Mutations in a minibinder against a Cryptococcus NAD(P)-binding protein

The target was an NAD(P)-binding protein from Cryptococcus.

Target sequence: MSAANNKNKVVLITGTSQGVGLGLAKSYLERGWTVVTAVRSPETAPKLGGKSILVKIDHSSLTDFKDAVEELKTKHNITRLDTVISNAGANDRGSLLLEADADEFDWDYKVNTRGPLLLYQATRPLLKDDGTFAVISSLAGSITRDFLWERFGLYGASKAAVNYLVRTIHHEEPALKAFTIHPGIVDTYVA

Starting binder sequence: MRERLEITIEVFDDFQEAAEDPELRKPALAYAKSYSKKYGNPGATGVVLIFEFAGEVVEYEFPLD

Modelled complex:
């Protein structure tokens, strides 16, 4: 099937104002998708043009997720999503757990754990039954890998929590393609 | 030297079938391409998708371009 079959596909991506999220949004635009770019501060976000739609989502907000979905339906006539990518994230300053600041724990949790949950809840009614819900997580949150990064305890805990939530989503809705993506290490071979 | 970017996809089903599903590969490959541009070594030409389930892994290599 050709790239023309992406003509009516819609992806929503959080955290697209810069960096990897911006590149991710551009990649989907180049493939012919309609891309909802959800950013914390729309007033300073890059304009991508094409089939892009800019909305406000701050992952720490309790209300932005539902407000953004309502805006998509009423202002942009977007009533169906094929893919949702939770990319926005935060990192605390880093500390040993004995010295950790509870406010930094709460911040990591709000953005990295609760945010994806609220995003799922708000977008699920628009997401097709066998759609994709992907969360950008981290190897820092992996309990099954045999390594720990120094001073990543709070961040890692928040990412482990969202990994568990995504596993739970998969079990509750096995037709939905729910999974996590963990950026890895550049591996070098000598020829 | 040849360099590869590793991206782990944590799945909760048969990872053989998951690795062949284009809907699982698309977001991961798009992320890898964007990540490589931001943080990658200019020599990196491929990405290894590591599908992981219950402590078992299977790897598939794809070109970045």
């Amino acid at each position: 099937m050709s790239a023309a079959n992406n003509k009516n596909k819609v992806v929503l991506i959080t955290g697209t104002s810069q960096g990897v999220g911006l590149g991710l949004a551009k990649s989907y635009l180049e493939r012919g998708w309609t891309v909802v770019t959800a950013v914390r501060s729309p007033e300073t976000a890059p304009k991508l043009g094409g089939k892009s739609i800019l909305v406000k989502i701050d992952h720490s907000s309790l209300t932005d997720f539902k407000d953004a979905v309502e805006e998509l339906k009423t202002k942009h006539n977007i009533t169906r999503l094929d893919t949702v990518i939770s990319n926005a994230g935060a990192n605390d300053r880093g500390s040993l757990l004995l010295e950790a600041d509870a406010d930094e724990f709460d911040w990591d949790y709000k953005v990295n754990t609760r945010g994806p949950l609220l995003l799922y809840q708000a977008t699920r009614p628009l997401l097709k039954d066998d759609g994709t819900f992907a969360v950008i997580s981290s190897l820092a949150g992996s309990i099954t890998r045999d390594f720990l990064w120094e001073r990543f305890g709070l961040y890692g805990a928040s990412k482990a929590a969202v990994n568990y939530l995504v596993r739970t989503i998969h079990h509750e809705e096995p037709a939905l393609k729910a999974f996590t993506i963990h950026p890895g290490i550049v591996d070098t071979y000598v020829a | 030297m040849r360099e590869r970017l590793e991206i782990t996809i944590e799945v909760f089903d048969d990872f053989q079938e998951a690795a062949e599903d284009p809907e699982l590969r698309k977001p991961a490959l798009a992320y890898a391409k964007s990540y490589s541009k931001k943080y990658g070594n200019p020599g990196a030409t491929g990405v290894v998708l590591i599908f992981e389930f219950a402590g078992e892994v299977v790897e598939y290599e794809f070109p970045l371009d």

All structures and binding effects described here were computed, and none was measured.

The first trial changed binder Thr8 to Val, Ile9 to Val, Leu24 to Ile and Tyr31 to Phe. Computed binding went up, and the variant became the working design. Val8 kept the backbone hydrogen bond to target His182 and traded a hydrogen bond to target Arg145 for packing against Leu139. Phe31 lay among target Val20, Ile136, Ile181 and Pro183, while the other two positions kept their partners. Removing hydroxyls from nonpolar surroundings may have helped, but no mutation was isolated.

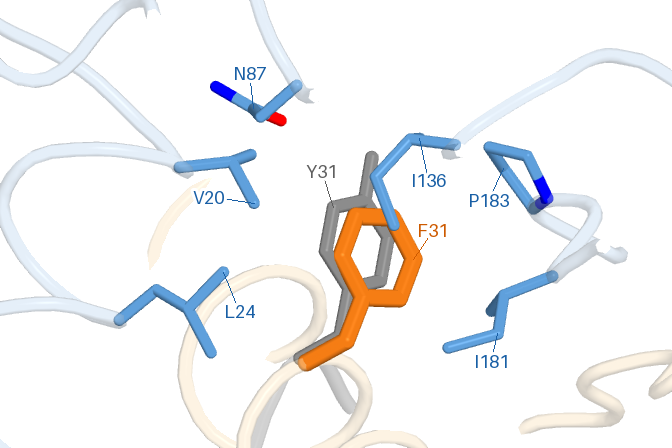
Binder Tyr31 (gray) to Phe (orange), with target residues including Val20, Ile136 and Ile181 in blue. Throughout, dashed lines are the polar contacts of just the one model drawn; a bond that most other predictions lack is treated as absent in the text.

The second trial combined Leu5 to Gln, Val8 to Asn, Asp13 to Asn and Ala30 to Ile. It underperformed badly in silico, and the binder could not be placed reliably. A polar group beside target Leu139, or extra bulk against target Tyr28, may have been responsible.

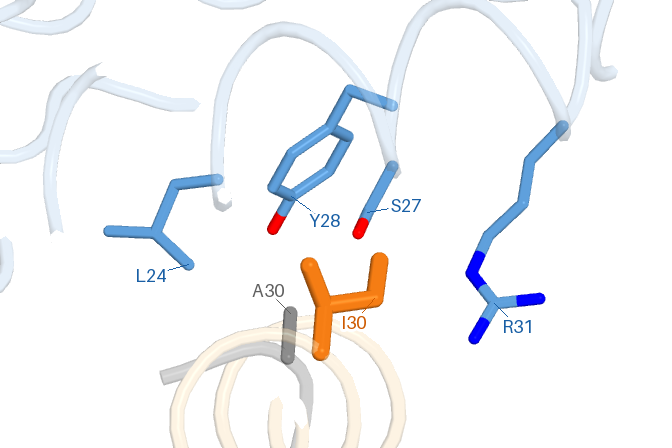
Binder Ala30 to Ile, near target Leu24, Ser27, Tyr28 and Arg31.

Phe12 to Asn with Lys26 to Trp left computed binding about level and was not kept. In the binder's loop, Asn12 retained target His170 but lost Val166 and Arg167. On the second helix, Trp26 removed a positive charge near target Lys9 and rested against target Tyr28 and Arg31. A loss and a gain may have cancelled.

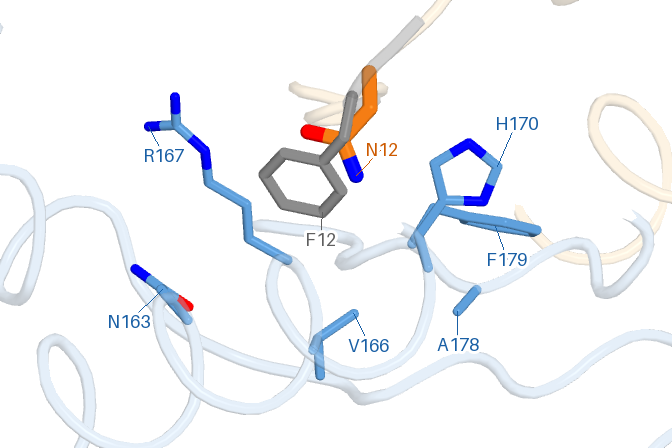
Binder Phe12 to Asn, beside target Val166, Arg167 and His170.

Phe12 to Tyr, tried alone, outperformed the working design in silico and was carried forward. The ring still lay against target Val166, Arg167 and His170, and binder Phe53 now also reached Arg167. Tyrosine plausibly suited this partly polar patch by adding a hydroxyl while preserving the aromatic face, although it formed no hydrogen bond in this model.

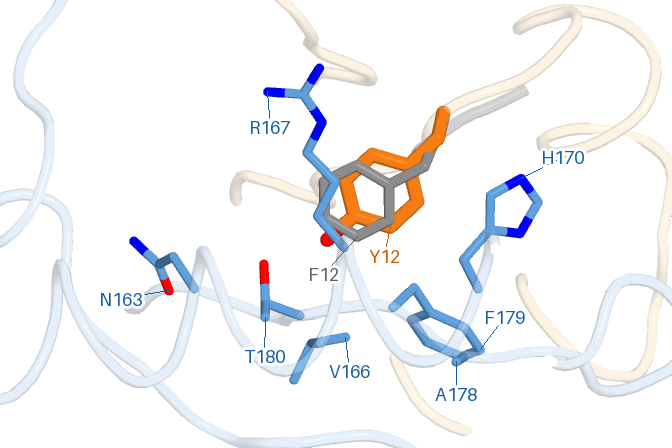
Binder Phe12 to Tyr, beside target Val166, Arg167 and His170.

The fifth trial changed Leu5 to Phe, Tyr12 to His, Tyr35 to Leu and Glu52 to Gln. Computed binding fell sharply. His12 lost target Val166, Leu35 lost target Val20, and Gln52 made only a hydrogen bond to target Arg145 where there had been a salt bridge. Any of these losses could have contributed.

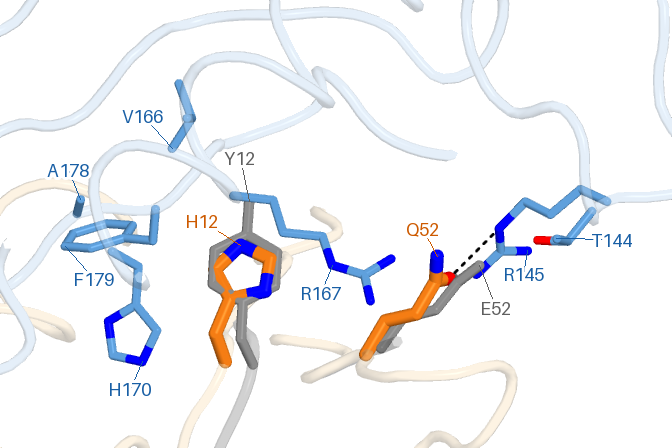
Binder Tyr12 to His and Glu52 to Gln, with target Arg145, Val166, Arg167 and His170.

Glu6 to Asp made no appreciable difference in silico, and Glu6 stayed. The shorter side chain no longer sat against the like-charged target Asp187, and the backbone bond to target Gly184 survived, though that to Ile185 did not. This position in the binder's first strand seemed to work mainly through its backbone.

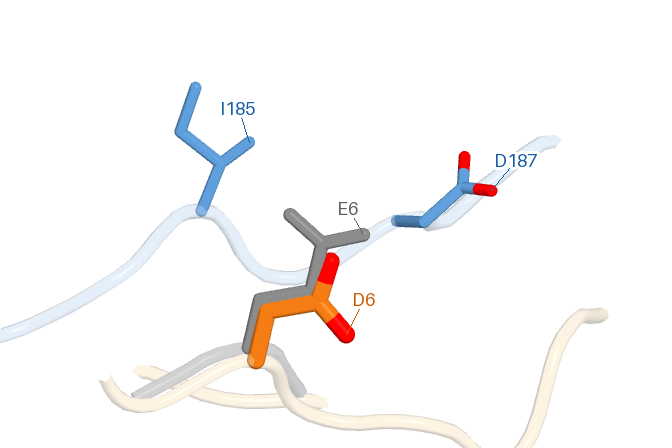
Binder Glu6 to Asp, near target Ile185 and Asp187.

With Val11 to Ala and Phe31 to Leu, computed binding dropped steeply. Position 11 only grazed target Phe179 before and after. Leu31 kept target Ile136, Ile181 and Pro183 but no longer reached target Val20 and Leu24. An underfilled hydrophobic pocket was the likelier cause, though the mutations were not separated.

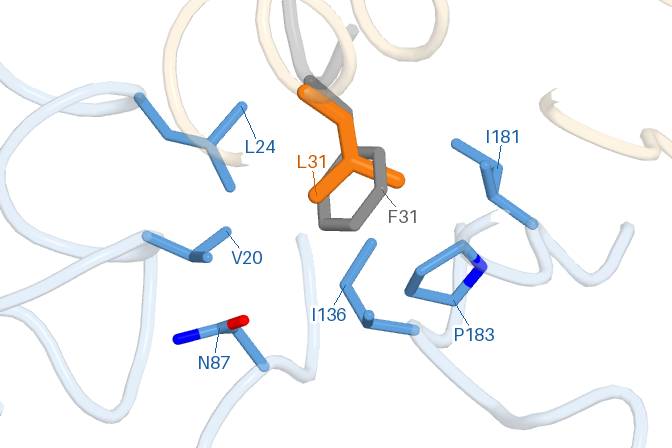
Binder Phe31 to Leu, among target Val20, Leu24, Ile136, Ile181 and Pro183.

The eighth trial paired Arg2 to Leu with Glu23 to Asp. The pair outperformed in silico, and both entered the working design. Asp23 formed a salt bridge with target Lys177, whereas the longer glutamate had paired with target Lys9. Leu2 gave up the arginine's contacts with target Tyr189, and binder Tyr12 gained a hydrogen bond to the backbone of target Arg167. The new polar contacts may have outweighed the loss, but neither mutation could be credited alone.

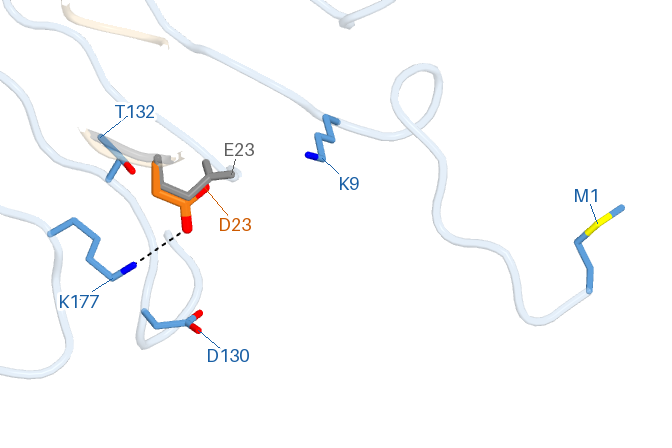
Binder Glu23 to Asp, with target Lys9, Thr132 and Lys177.

Next came Glu3 to Lys, Glu6 to Arg, Ala28 to Arg and Ala30 to Val. Computed binding went far down, and no dependable arrangement of the complex emerged. Arg6 might have complemented target Asp187, but Arg28 put a large charged group where alanine had brushed the nonpolar target Ile181. The cause remained uncertain.

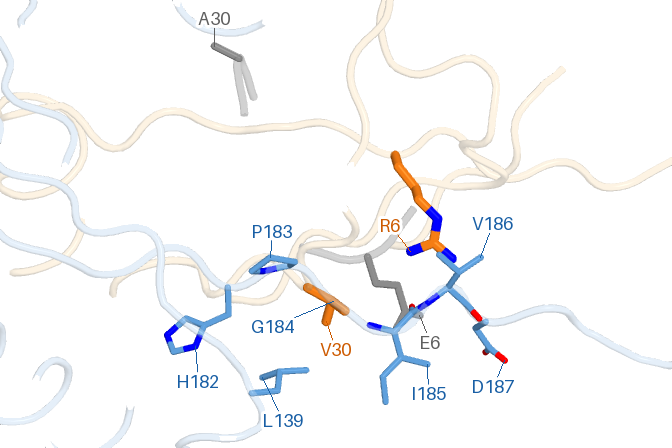
Binder Glu6 to Arg and Ala30 to Val, laid onto the earlier design's pose, with target Gly184, Ile185 and Asp187.

Tyr12 to Leu, on its own, underperformed by a wide margin in silico. Leucine still touched target Arg167 and His170, but lost Val166 and the hydrogen bond to the Arg167 backbone. Binder Val11 and Pro27 also slipped off target Phe179. Hydrophobicity alone apparently could not replace the reach and hydroxyl of tyrosine.

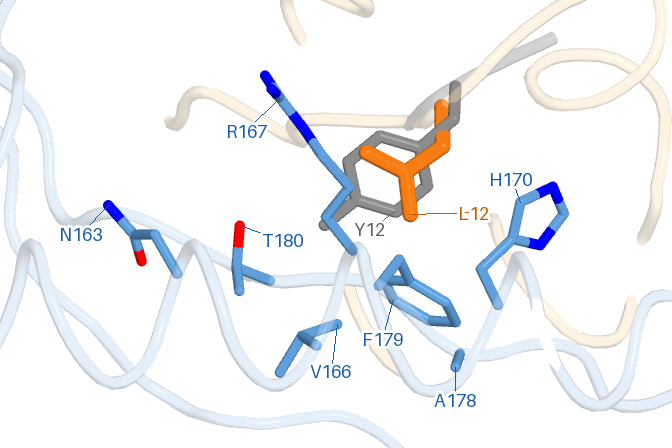
Binder Tyr12 to Leu, beside target Val166, Arg167, His170 and Phe179.

The eleventh trial introduced Glu3 to Gln, Asp23 to Tyr, Ile24 to Val and Phe31 to Asp. Computed binding fell heavily, leaving the binder's position unresolved. A carboxylate in the hydrophobic pocket that Phe31 had filled was probably costly, and Tyr23 could not keep the salt bridge to target Lys177.

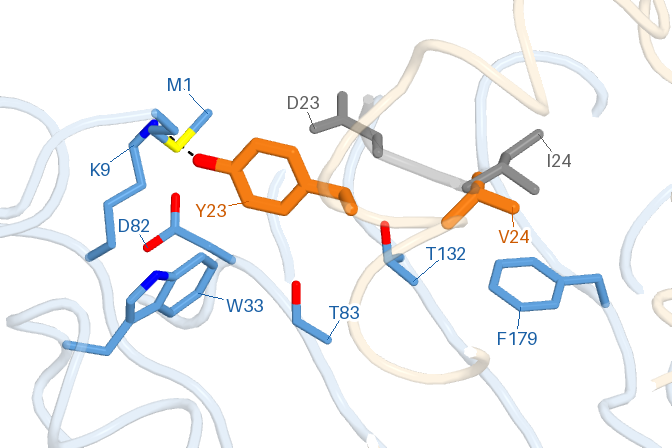
Binder Asp23 to Tyr and Ile24 to Val, with target Lys9, Thr132 and Phe179.

A variant carrying Arg4 to Asp, Val8 to Leu, Glu10 to Leu and Glu52 to Ala greatly underperformed in silico. Its placement was too uncertain for new contacts to be read. Possible causes included removing the salt bridge to target Arg145, crowding target Leu139 and His182, and adding an acid near target Asp187.

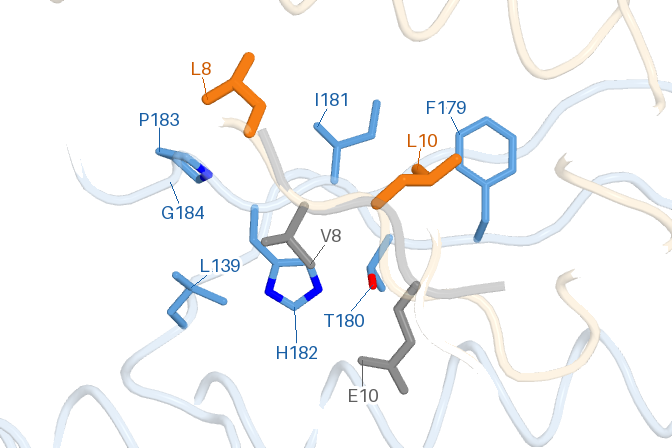
Binder Val8 to Leu and Glu10 to Leu, laid onto the earlier design's pose, with target Leu139, Thr180 and His182.

The thirteenth trial changed Glu3 to Lys, Glu6 to Asp, Glu10 to Gln and Ser34 to Ala. Computed binding went down markedly. The strand's backbone bonds to target Thr180 and Gly184 held, but Ala34 could not make the serine's hydrogen bond to the backbone of target Val20, and binder Tyr12 lost its bond to target Arg167. Since Asp6 had been neutral earlier, suspicion fell more on the other mutations.

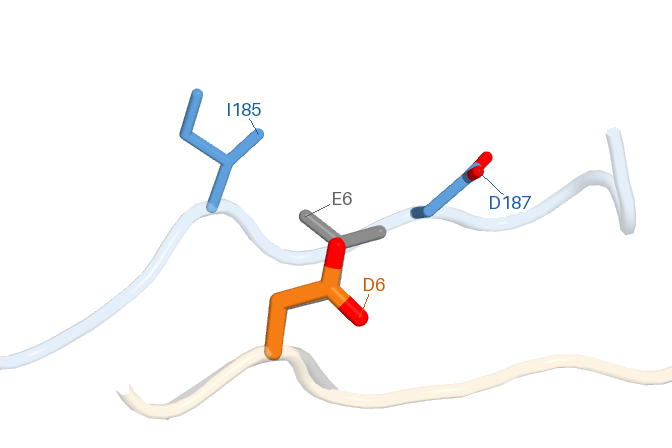
Binder Glu6 to Asp, alongside target Ile185 and Asp187.

Ser34 to Ala with Phe62 to Val strongly underperformed in silico. Ala34 stayed against target Val20 and Gly23 without the hydrogen bond, again suggesting that the hydroxyl mattered. However, binder Phe62 had no lasting contact with the target, and shrinking it could have disturbed the binder's own fold.

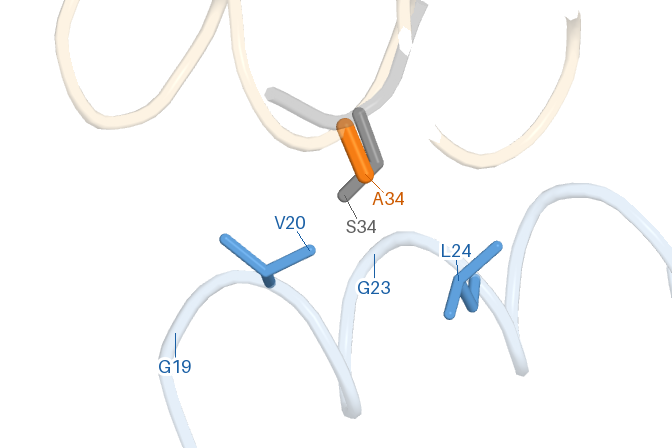
Binder Ser34 to Ala, against target Gly19, Val20, Gly23 and Leu24.

The fifteenth trial brought together Glu3 to Asp, Glu10 to Gln, Tyr12 to Asp and Lys26 to Glu. Computed binding was far lower. Asp12 formed a salt bridge with target Arg167, as did Glu26 with target Arg31, but the tyrosine's packing against target Val166 and His170 was gone. The charge pairs seemingly could not make up for the ring.

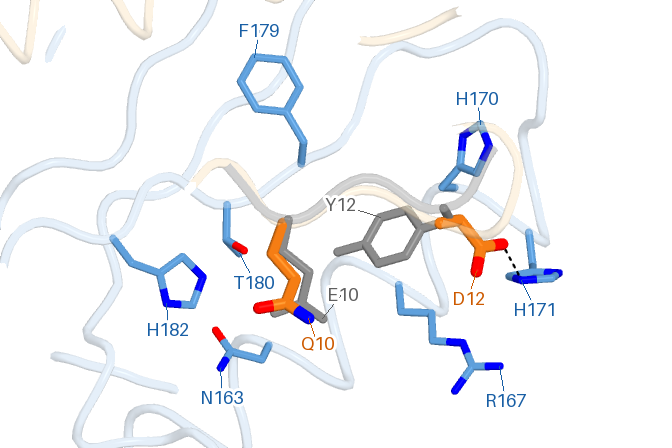
Binder Tyr12 to Asp and Glu10 to Gln, with target Arg167, His170, His171 and His182.

The single mutation Asp13 to Ala underperformed in silico. It removed a hydrogen bond to target His170, and the neighbouring binder Tyr12 lost its bond to target Arg167. The aspartate may have both engaged the target and steadied the loop.

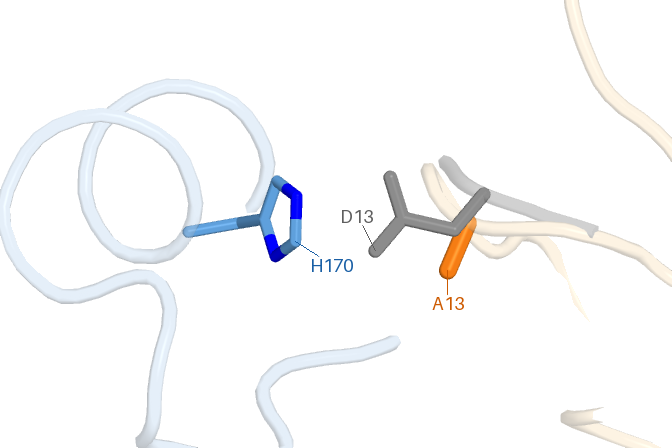
Binder Asp13 to Ala, beside target His170.

With Glu3 to Lys and Lys26 to Glu, computed binding went down. Lys3 made only glancing contact with target Asp187, while Glu26 again paired with target Arg31. Binder Val11 lost target Phe179, and target Arg167 lost both the Tyr12 hydrogen bond and the Phe53 contact. These distant losses may have outweighed the salt bridge.

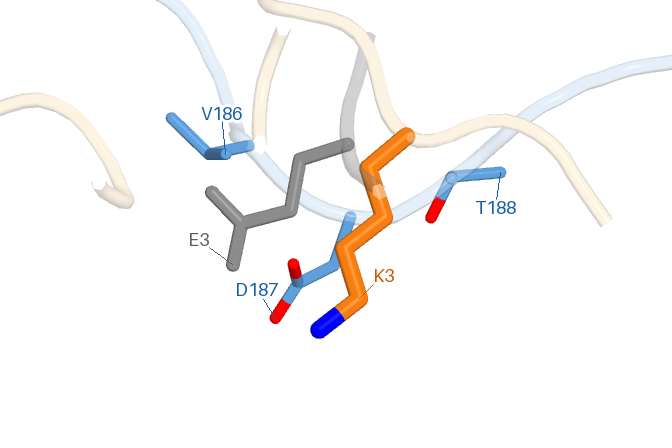
Binder Glu3 to Lys, near target Val186, Asp187 and Thr188.

Ile24 to Met underperformed the working design in silico. Methionine kept target Phe179 and added Lys177, so its own contacts did not explain the decline. The loss of the binder's Val11 packing and Tyr12 hydrogen bond hinted at a shift in how it sat.

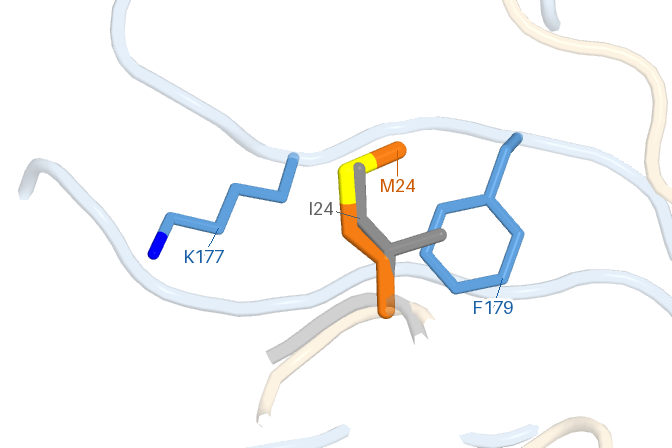
Binder Ile24 to Met, with target Lys177 and Phe179.

The best design overall was that of the eighth trial, which far outperformed the start in silico and had a confidently predicted interface. It carried Arg2 to Leu, Thr8 to Val, Ile9 to Val, Phe12 to Tyr, Glu23 to Asp, Leu24 to Ile and Tyr31 to Phe.

Final binder sequence: MLERLEIVVEVYDDFQEAAEDPDIRKPALAFAKSYSKKYGNPGATGVVLIFEFAGEVVEYEFPLD

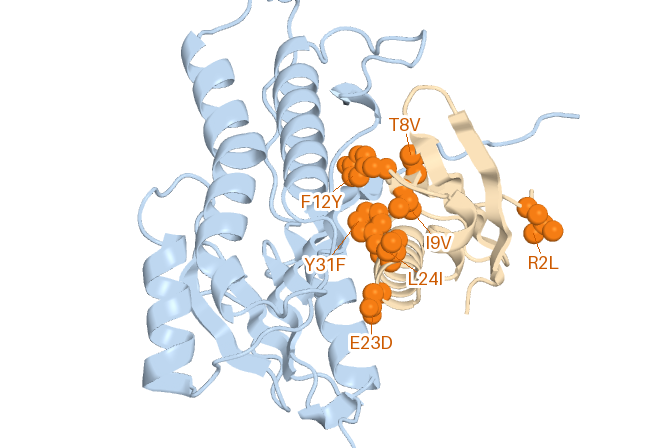
The final complex, with the target pale blue, the binder pale orange and side chains that differ from the start as orange spheres.

The predictions favored a binder strand whose positions 6, 8 and 10 paired through the backbone with target Gly184, His182 and Thr180. Compact nonpolar side chains accompanied this pairing, with binder Val8 against target Leu139, and binder Val9, Val11, Ile24 and Pro27 around target Phe179. Aromatic rings appeared to anchor the interface: phenylalanine at 31 in the pocket of target Val20, Leu24, Ile136, Ile181 and Pro183, and, on more direct evidence, tyrosine at 12 against target Val166, Arg167 and His170. The favored polar contacts were binder Asp13 to target His170 and, judging only from combined mutations, binder Asp23, Ser34 and Glu52 to target Lys177, the Val20 backbone and Arg145, respectively.

The predictions disfavored leucine at 12, alanine at 13 and methionine at 24, as well as variants with a smaller or charged residue at 31, no hydroxyl at 34, or salt bridges gained at the expense of aromatic packing.